Shaping a nanobody against a plant ELMO domain

A phenylalanine on a helix, flanked by isoleucines, marked the middle of the binding site on an ELMO domain-containing protein from Pentapetalae. The binder was a 125-residue nanobody. All structures and binding effects described here were computed, and however plausible, none was measured.

Target sequence: MRLLLKQVGDRATWEYPFAVAGINVSFMLIQMLDLCSAKPRCLPGINFVKLLAEDEDAFDVLYCIAFAMMDAQWLAMHASYMDFNDVLQVTRLQLERELSLEDINRMTDLPAYNLV

Starting nanobody: DVQLVESGGGSVQAGGSLRLSCAASGKTSDIWLMGWFRQAPGKEREGVAAGLRVVSRTYYADSVKGRFTVSLDNAENTVYLQMNSLKPEDTALYYCAAAELDDDLGLITEENFYWGQGTQVTVSS

Predicted complex (target, then binder):
Amino acid sequence: MRLLLKQVGDRATWEYPFAVAGINVSFMLIQMLDLCSAKPRCLPGINFVKLLAEDEDAFDVLYCIAFAMMDAQWLAMHASYMDFNDVLQVTRLQLERELSLEDINRMTDLPAYNLV
Amino acid sequence: DVQLVESGGGSVQAGGSLRLSCAASGKTSDIWLMGWFRQAPGKEREGVAAGLRVVSRTYYADSVKGRFTVSLDNAENTVYLQMNSLKPEDTALYYCAAAELDDDLGLITEENFYWGQGTQVTVSS
Repeated sequence: MRLLLKQVGDRATWEYPFAVAGINVSFMLIQMLDLCSAKPRCLPGINFVKLLAEDEDAFDVLYCIAFAMMDAQWLAMHASYMDFNDVLQVTRLQLERELSLEDINRMTDLPAYNLV
Repeated sequence: DVQLVESGGGSVQAGGSLRLSCAASGKTSDIWLMGWFRQAPGKEREGVAAGLRVVSRTYYADSVKGRFTVSLDNAENTVYLQMNSLKPEDTALYYCAAAELDDDLGLITEENFYWGQGTQVTVSS
């Protein structure tokens, strides 16, 4: 059973339509990981492709992690819907750092995995 | 540029099924998402379903989950929408949409999508 984590936080803080928010999380991840290229040229993308080769659900897991990180950041910043892009970009930076860590061999090795 | 051509609309009775198709042509190499929106008379356009081209991930509006299935054929640059258990409230003009990757964009909105001309779906009671 695959569980798509809908935005777990307060829906009032996510006043964008749900599909638009989810599309933008996916847009951010595809950009960050350079997934439209034949081979990623950045360290997060290089490492993620290795994770995906061993776990077909890796992107779905990363997507859920990203939303969990955004919820945590949203609460910490006391953000409103006007801050969505800021929260998205802070989340991107945090994921880039984690996917650049040494010894990430599976999705469970990411520190943020504990959020899901 | 990218051109999107929808097909498969029509009229059916409630409980029936339809399958929509949308073929993309032109410069499609940067298209990362293809999907479906709909607009009923007097209502705002709403997202229905979408799929990513580079990874296996789909999105559905709550109102269509379990009844509609989006699928992509990347070799044919085509997105499909299988619509089952149709209801009169599914009556709308259905638009194919596609999003192009743009490294300069921080967010994507409907202004950044390519759009088809729409195909009418009418569900009678």

Residues are numbered sequentially along each chain, without an antibody numbering scheme. The central phenylalanine was the target's Phe27, which formed a hydrophobic strip with Ile23 and Ile30. The nanobody's CDR1 and CDR3 loops rested on this strip, while CDR2 reached toward the target's Phe59, Asp60 and Tyr63. Each candidate was made from the current lead, initially the starting nanobody.

The first candidate, R57Y, replaced a CDR2 arginine that formed a salt bridge with the target's Asp60 and lay against its Phe59 and Tyr63. Against the current lead, it was predicted to lose on binding. The tyrosine touched the target's Phe59 and Asp60 but gave up the salt bridge and Tyr63. A broad, rigid ring may have fitted less well than a flexible chain.

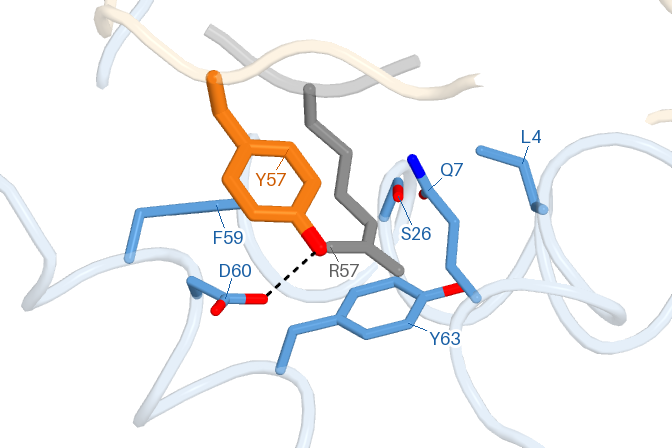
R57Y beside target Phe59, Asp60 and Tyr63, with the old side chain gray, the new one orange and target residues blue. Throughout, dashed lines are the polar contacts of just the one model drawn; the text goes by what most predictions agree on, which may be fewer bonds.

S56A altered the neighboring CDR2 serine, which only grazed the target's Asp60. In this variant, predicted recognition of the target was about equal to that of the current lead. Alanine grazed Asp60 too, suggesting that the hydroxyl contributed little, and the serine stayed.

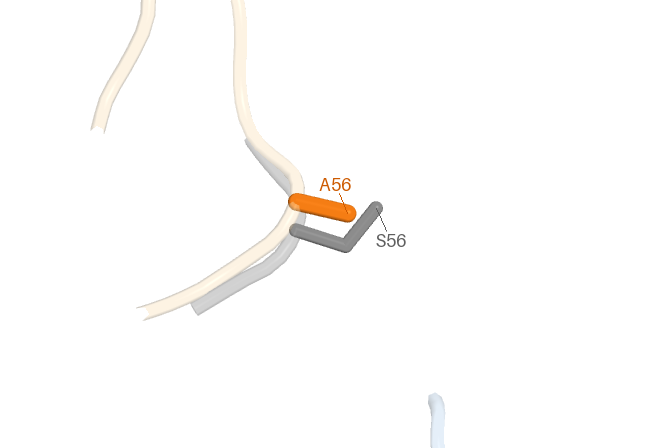
S56A, with no target residue close enough to be drawn.

R57M exchanged the salt-bridging arginine for a flexible, uncharged residue. The modelled interaction was essentially undisturbed. Methionine still lay against the target's Phe59 and Tyr63, although the binder's Tyr59 lost touch with target Ile23. Packing could apparently suffice here without a salt bridge, but with no gain, arginine was kept.

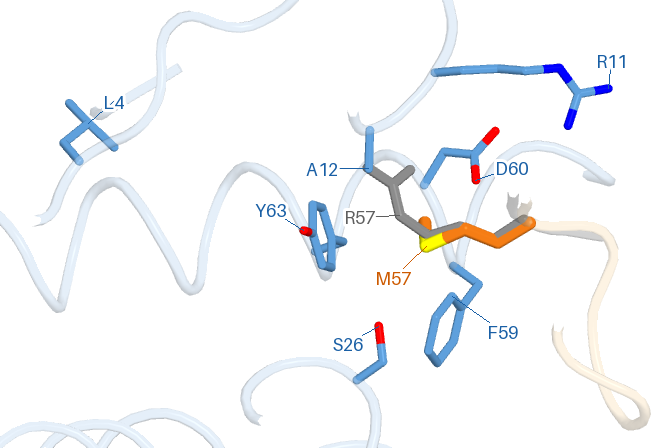
R57M near target Phe59, Asp60 and Tyr63.

L52P+R57G changed that arginine together with CDR2 Leu52, which rested on the target's Ser26 and Phe59. The pair rendered the binder far less potent in predicted binding. No reliable arrangement of the complex emerged. Proline restricts a backbone and glycine loosens it, so the loop may have lost its shape as well as its packing, though neither change could be blamed alone.

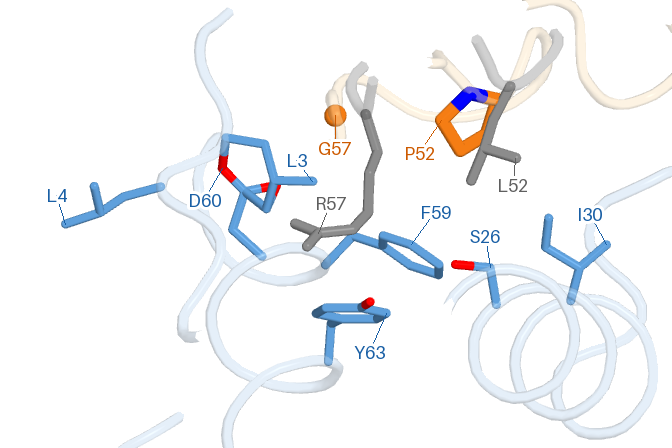
L52P+R57G with target Ser26, Ile30, Phe59, Asp60 and Tyr63.

Y59P replaced the binder's CDR2 tyrosine, which packed against the target's Gly22, Ile23 and Tyr63 and hydrogen-bonded to Ser26 and the Gly22 backbone. This candidate likely lost to the current lead on binding. Proline touched only the target's Pro17, and the nanobody shifted, with its Phe113 meeting target Ile23 as its Leu33 let go. Proline probably could not fill the space the aromatic ring had occupied.

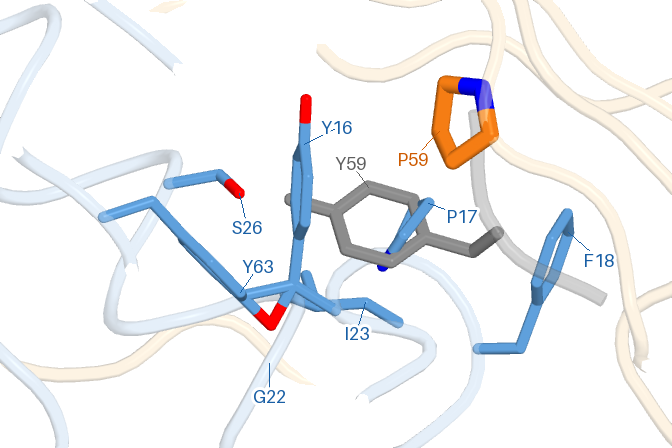
Y59P near target Pro17, Gly22, Ile23, Ser26 and Tyr63.

I108N made a CDR3 residue polar. The isoleucine had leaned on the target's Phe27 and bonded to Asn24 through its backbone. Predicted recognition was poorer than in the current lead. Asparagine preserved both contacts, but the binder's Leu105 came away from Phe27. An amide was probably a poor partner for this hydrophobic surface.

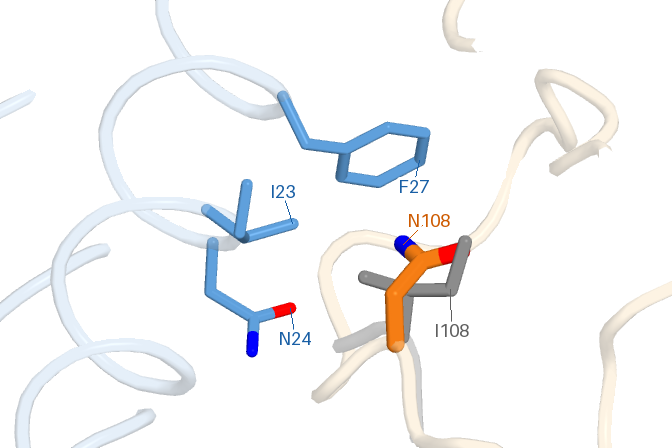
I108N beside target Ile23, Asn24 and Phe27.

T58E+D103W changed CDR2 Thr58, which had no lasting contact with the target, and CDR3 Asp103, which brushed target Gln31. The modelled interaction was undermined. The glutamate found no steady partner, and the tryptophan merely skimmed the target's Gln31 and Arg41. These contacts did not explain the loss.

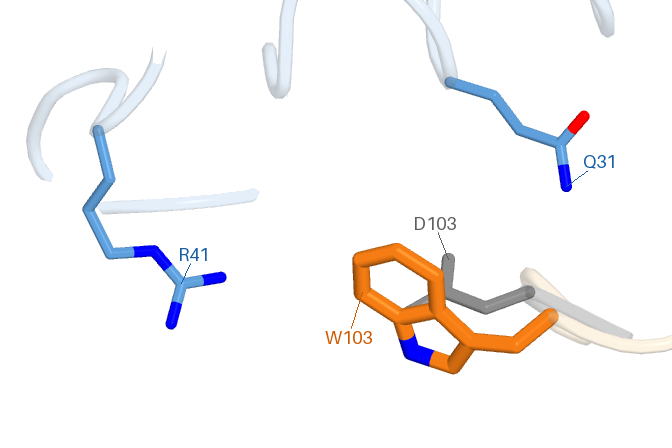
D103W near target Gln31 and Arg41.

L105R replaced a CDR3 leucine that packed against the target's Phe27 and made a backbone hydrogen bond to Gln31. It rendered the binder more potent in predicted binding and became the current lead. The nanobody shifted, and Arg105 lay along the target's Gln89 and Arg92, with hydrogen bonds involving backbone to Asn85 and Gln89. Target Gln31 gained packing from the binder's Leu101 and a backbone hydrogen bond with its Asp104. Reaching this additional polar surface seemingly outweighed the nearby positive charge of Arg92.

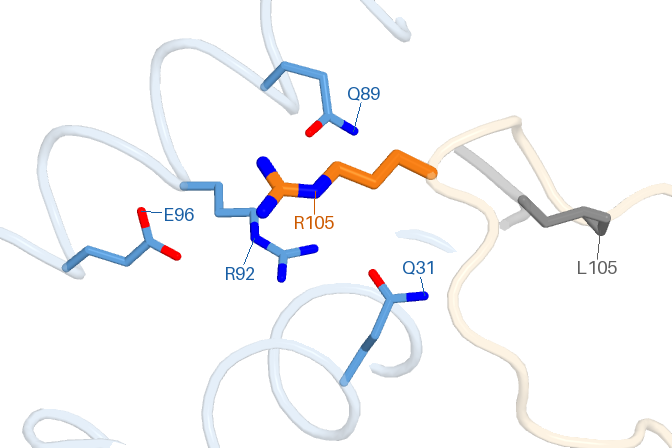
L105R with target Gln31, Gln89, Arg92 and Glu96, the old binder laid onto the new pose.

V55L+R57Y altered CDR2 Val55, which touched the target's Phe59, and Arg57, which now engaged target Asp60 and Tyr63. Against the current lead, the pair was predicted to lose heavily. Leucine kept the valine's contact, and tyrosine touched the target's Phe59, Asp60 and Tyr63, hydrogen-bonding to Asp60. However, the binder's Val54 left target Ile30 and Leu35, and its Tyr59 lost the bond to Gly22. The combined bulk may have displaced the loop.

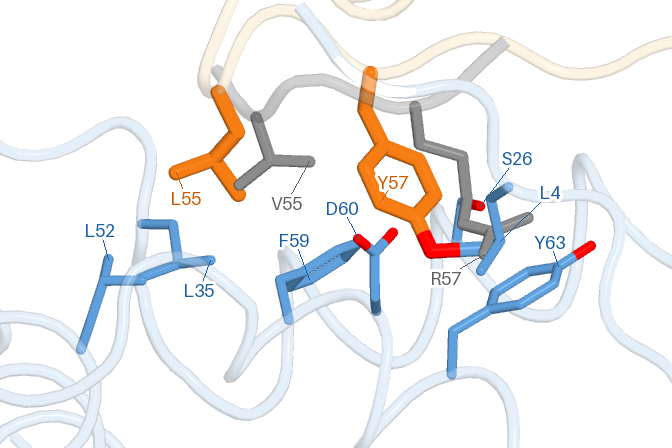
V55L+R57Y near target Leu35, Phe59, Asp60 and Tyr63.

L33W+V55F enlarged CDR1 Leu33, which sat on the target's Ile23, and Val55, which sat on the target's Phe59. Predicted recognition fell below that of the current lead. The tryptophan spread over the target's Ala19, Ile23 and Phe27, and the phenylalanine over its Leu35, Leu52 and Phe59. Yet the nanobody moved: its Val54 lost target Ile30 and Leu35, its Trp32 traded Ser26 for Cys36, and its Asp62 approached the like-charged target Glu15. The larger side chains apparently gained contacts at their neighbors' expense.

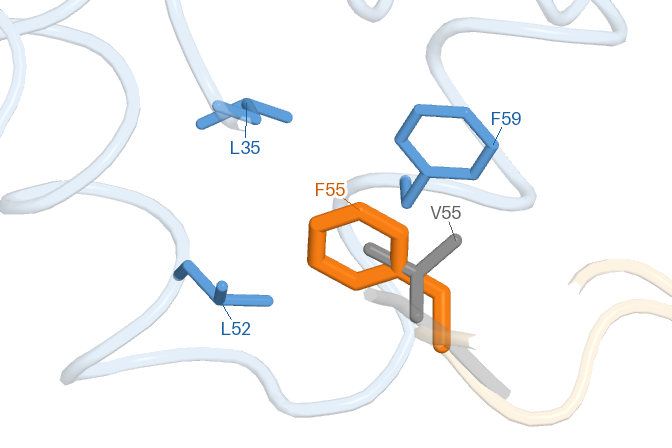
V55F beside target Leu35, Leu52 and Phe59.

R57M+R105Q removed both the arginine paired with target Asp60 and the one lying along target Gln89 and Arg92. The computed interaction was weakened. Methionine again packed on the target's Phe59 and Tyr63, but glutamine only brushed Phe27, and the binder's Leu101 lost target Ile30 and Gln31. Since R57M alone had been neutral in the starting nanobody, position 105 was the likelier cause.

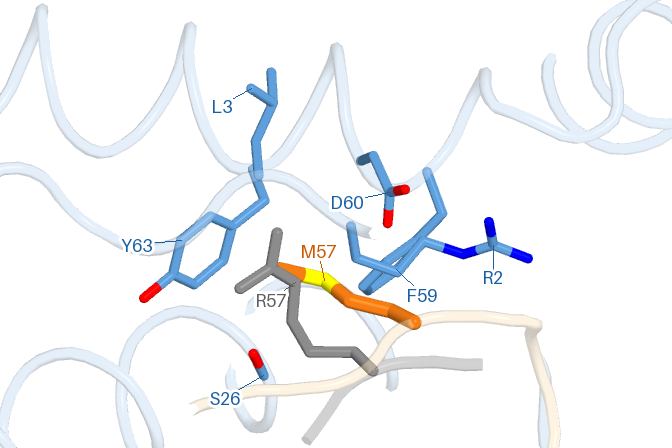
R57M among target Ser26, Phe59, Asp60 and Tyr63.

R57N+R105K replaced the same two arginines, this time keeping a positive charge at 105. It left the binder far less potent in predicted binding. Asparagine touched the target's Phe59 and hydrogen-bonded to Asp60, while lysine scarcely reached Gln31. The binder's Tyr59 also lost target Gly22, and its Leu101 lost Ile30. Charge alone did not seem to reproduce the contacts of Arg105, though the asparagine may have shared in the loss.

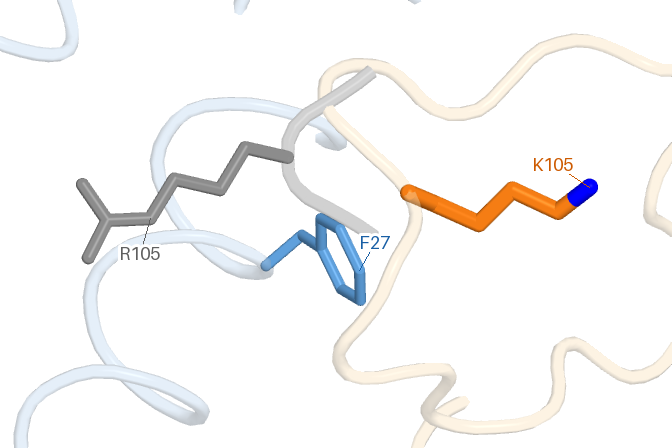
R105K with target Phe27, the old binder laid onto the new pose.

R57H put a small polar ring in place of the arginine that engaged target Asp60 and Tyr63. It likely tied with the current lead on binding. Histidine packed against the target's Phe59, Asp60 and Tyr63 and hydrogen-bonded to Asp60, which seemed fair compensation for the salt bridge. Arginine remained.

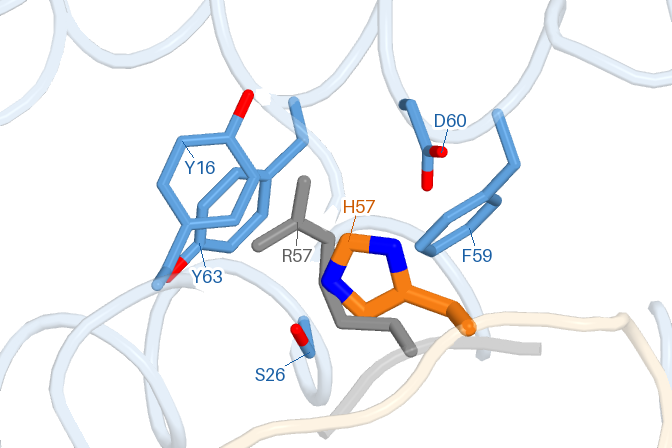
R57H beside target Phe59, Asp60 and Tyr63.

Y59F removed the hydroxyl from the binder's tyrosine, the residue hydrogen-bonded to target Ser26 and Gly22. Predicted recognition improved, making this the current lead. The hydrogen bonds disappeared, but the ring still rested on the target's Gly22, Ile23 and Tyr63. Burying a hydroxyl means stripping away its water, and those bonds may not have repaid the cost. Together with the proline result, this suggested that the ring was what mattered.

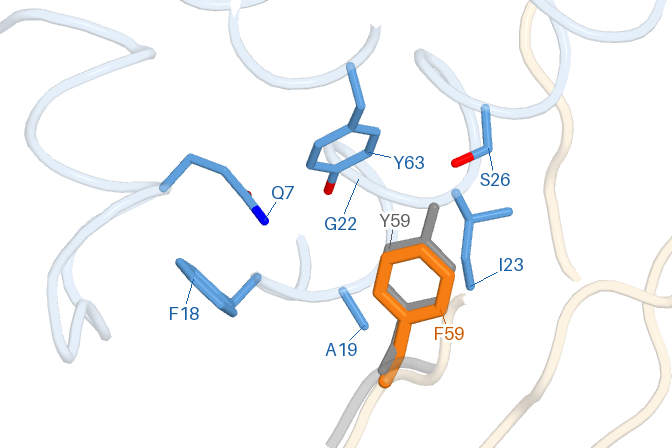
Y59F near target Phe18, Gly22, Ile23, Ser26 and Tyr63.

V55A+I108V trimmed Val55, on the target's Phe59, and Ile108, at the target's Phe27 and Asn24. The modelled interaction was reinforced, and both changes passed into the current lead. Alanine still touched target Phe59, while valine kept the isoleucine's contacts and added packing against Ile23 and Asn24. Smaller nonpolar side chains may have let the loops settle closer, but their separate contributions were unknown.

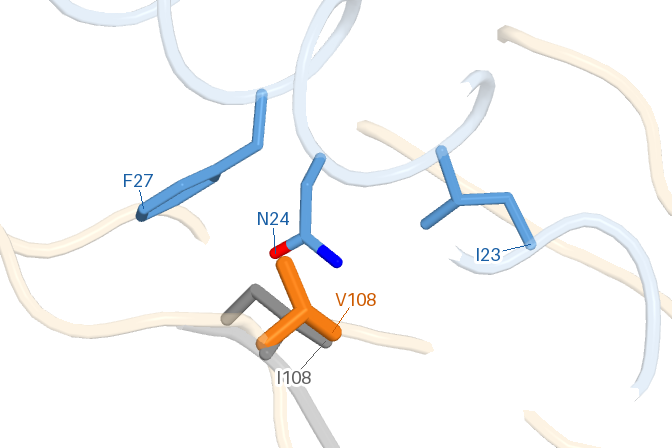
I108V beside target Ile23, Asn24 and Phe27.

R105L+V108I restored the original CDR3 residues, replacing the arginine on target Gln89 and Arg92 and the valine on target Ile23, Asn24 and Phe27. This rendered the binder less potent in predicted binding. Leucine returned to Phe27 and Gln31, isoleucine lacked the valine's extra packing, and the binder's Asp104 lost its bond to Gln31. The result was consistent with the earlier gains, without separating the two positions.

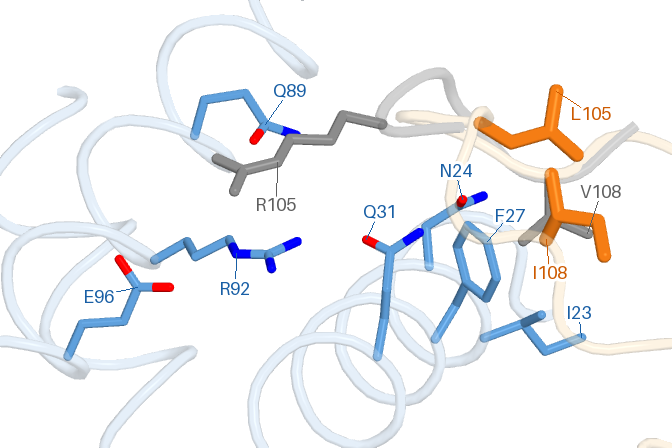
R105L+V108I with target Ile23, Asn24, Phe27, Gln31, Gln89 and Arg92.

R57F+D102Y changed the arginine paired with target Asp60 and the CDR3 aspartate whose backbone bonded to target Gln31. Against the current lead, it was predicted to lose by a wide margin. Phenylalanine touched the target's Phe59, Asp60 and Tyr63, while tyrosine kept the backbone bond and reached Phe27. The contacts gave no clear explanation, although a large ring at 57 had accompanied losses before.

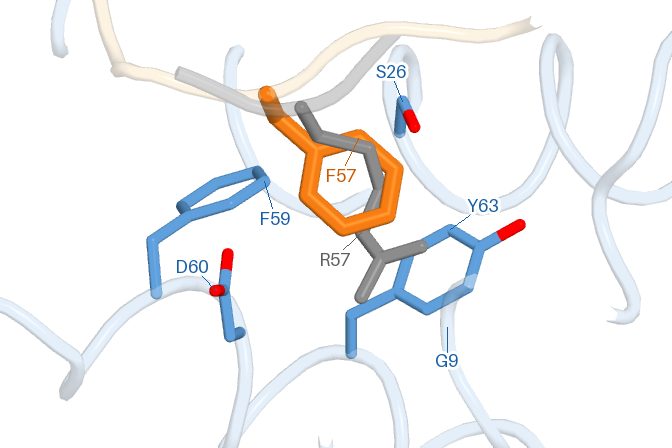
R57F near target Ser26, Phe59, Asp60 and Tyr63.

R57Y was then tested alone in the current lead, where arginine still held target Asp60 and Tyr63. Predicted recognition was far poorer. Tyrosine retained only Tyr63, and although the binder's Phe37 gained target Phe18, its Val108 lost packing against Ile23 and Asn24. A poor fit in CDR2 seemed to disturb even CDR3.

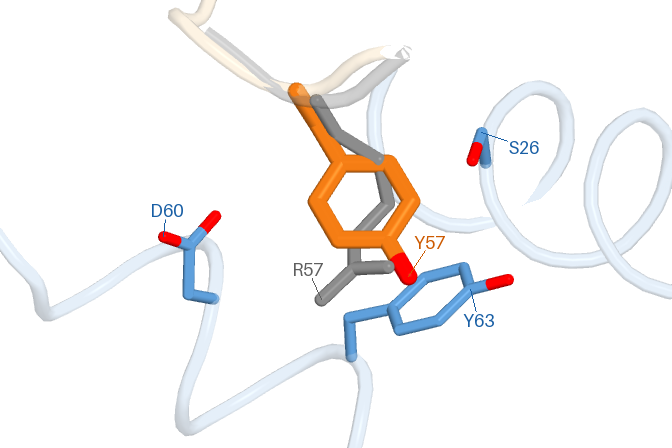
R57Y beside target Ser26, Asp60 and Tyr63.

The best design overall carried V55A+Y59F+L105R+I108V. It was predicted to bind far better than the starting nanobody, with a confidently modelled interface.

Final nanobody: DVQLVESGGGSVQAGGSLRLSCAASGKTSDIWLMGWFRQAPGKEREGVAAGLRVASRTFYADSVKGRFTVSLDNAENTVYLQMNSLKPEDTALYYCAAAELDDDRGLVTEENFYWGQGTQVTVSS

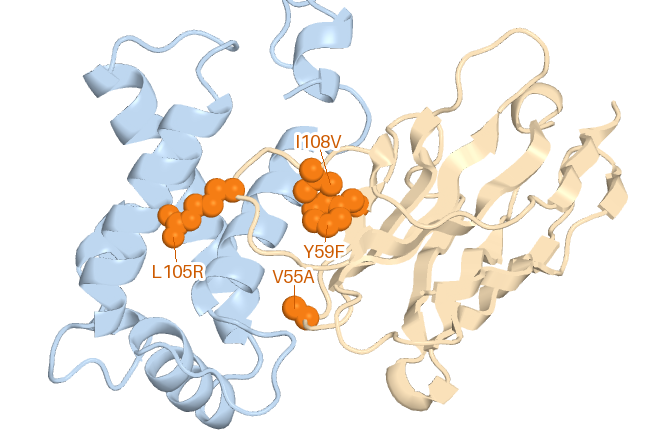
The final complex, with the target pale blue, the binder pale orange and side chains that differ from the start as orange spheres.

The predictions favored close nonpolar cover of the target's Ile23, Phe27 and Ile30, supplied by the binder's Trp32, Leu33, Leu52, Val54, Leu101 and Val108. They favored an aromatic ring at binder position 59, phenylalanine over tyrosine, which in the final model also reached target Phe18 and Ala19. Alanine at 55 and valine at 108 did well as a pair.

At the polar edges, the predictions favored arginine at binder position 105, reaching target Asn85, Gln89 and Arg92. The binder's Leu107 packed nearby on Asn24, Phe84 and Asn85, and CDR3 was held by backbone hydrogen bonds to target Asn24 and Gln31. Binder position 57, facing target Asp60 and Tyr63, accepted arginine, methionine or histidine about equally.

The predictions argued against tyrosine at binder position 57, proline at 59 and asparagine at 108. From combined changes only, they also cautioned against phenylalanine at 57, extra bulk at 33 or 55, glutamine or lysine at 105, and proline at 52 with glycine at 57. On this target, a large side chain that added contacts of its own often did so while its neighbors lost theirs.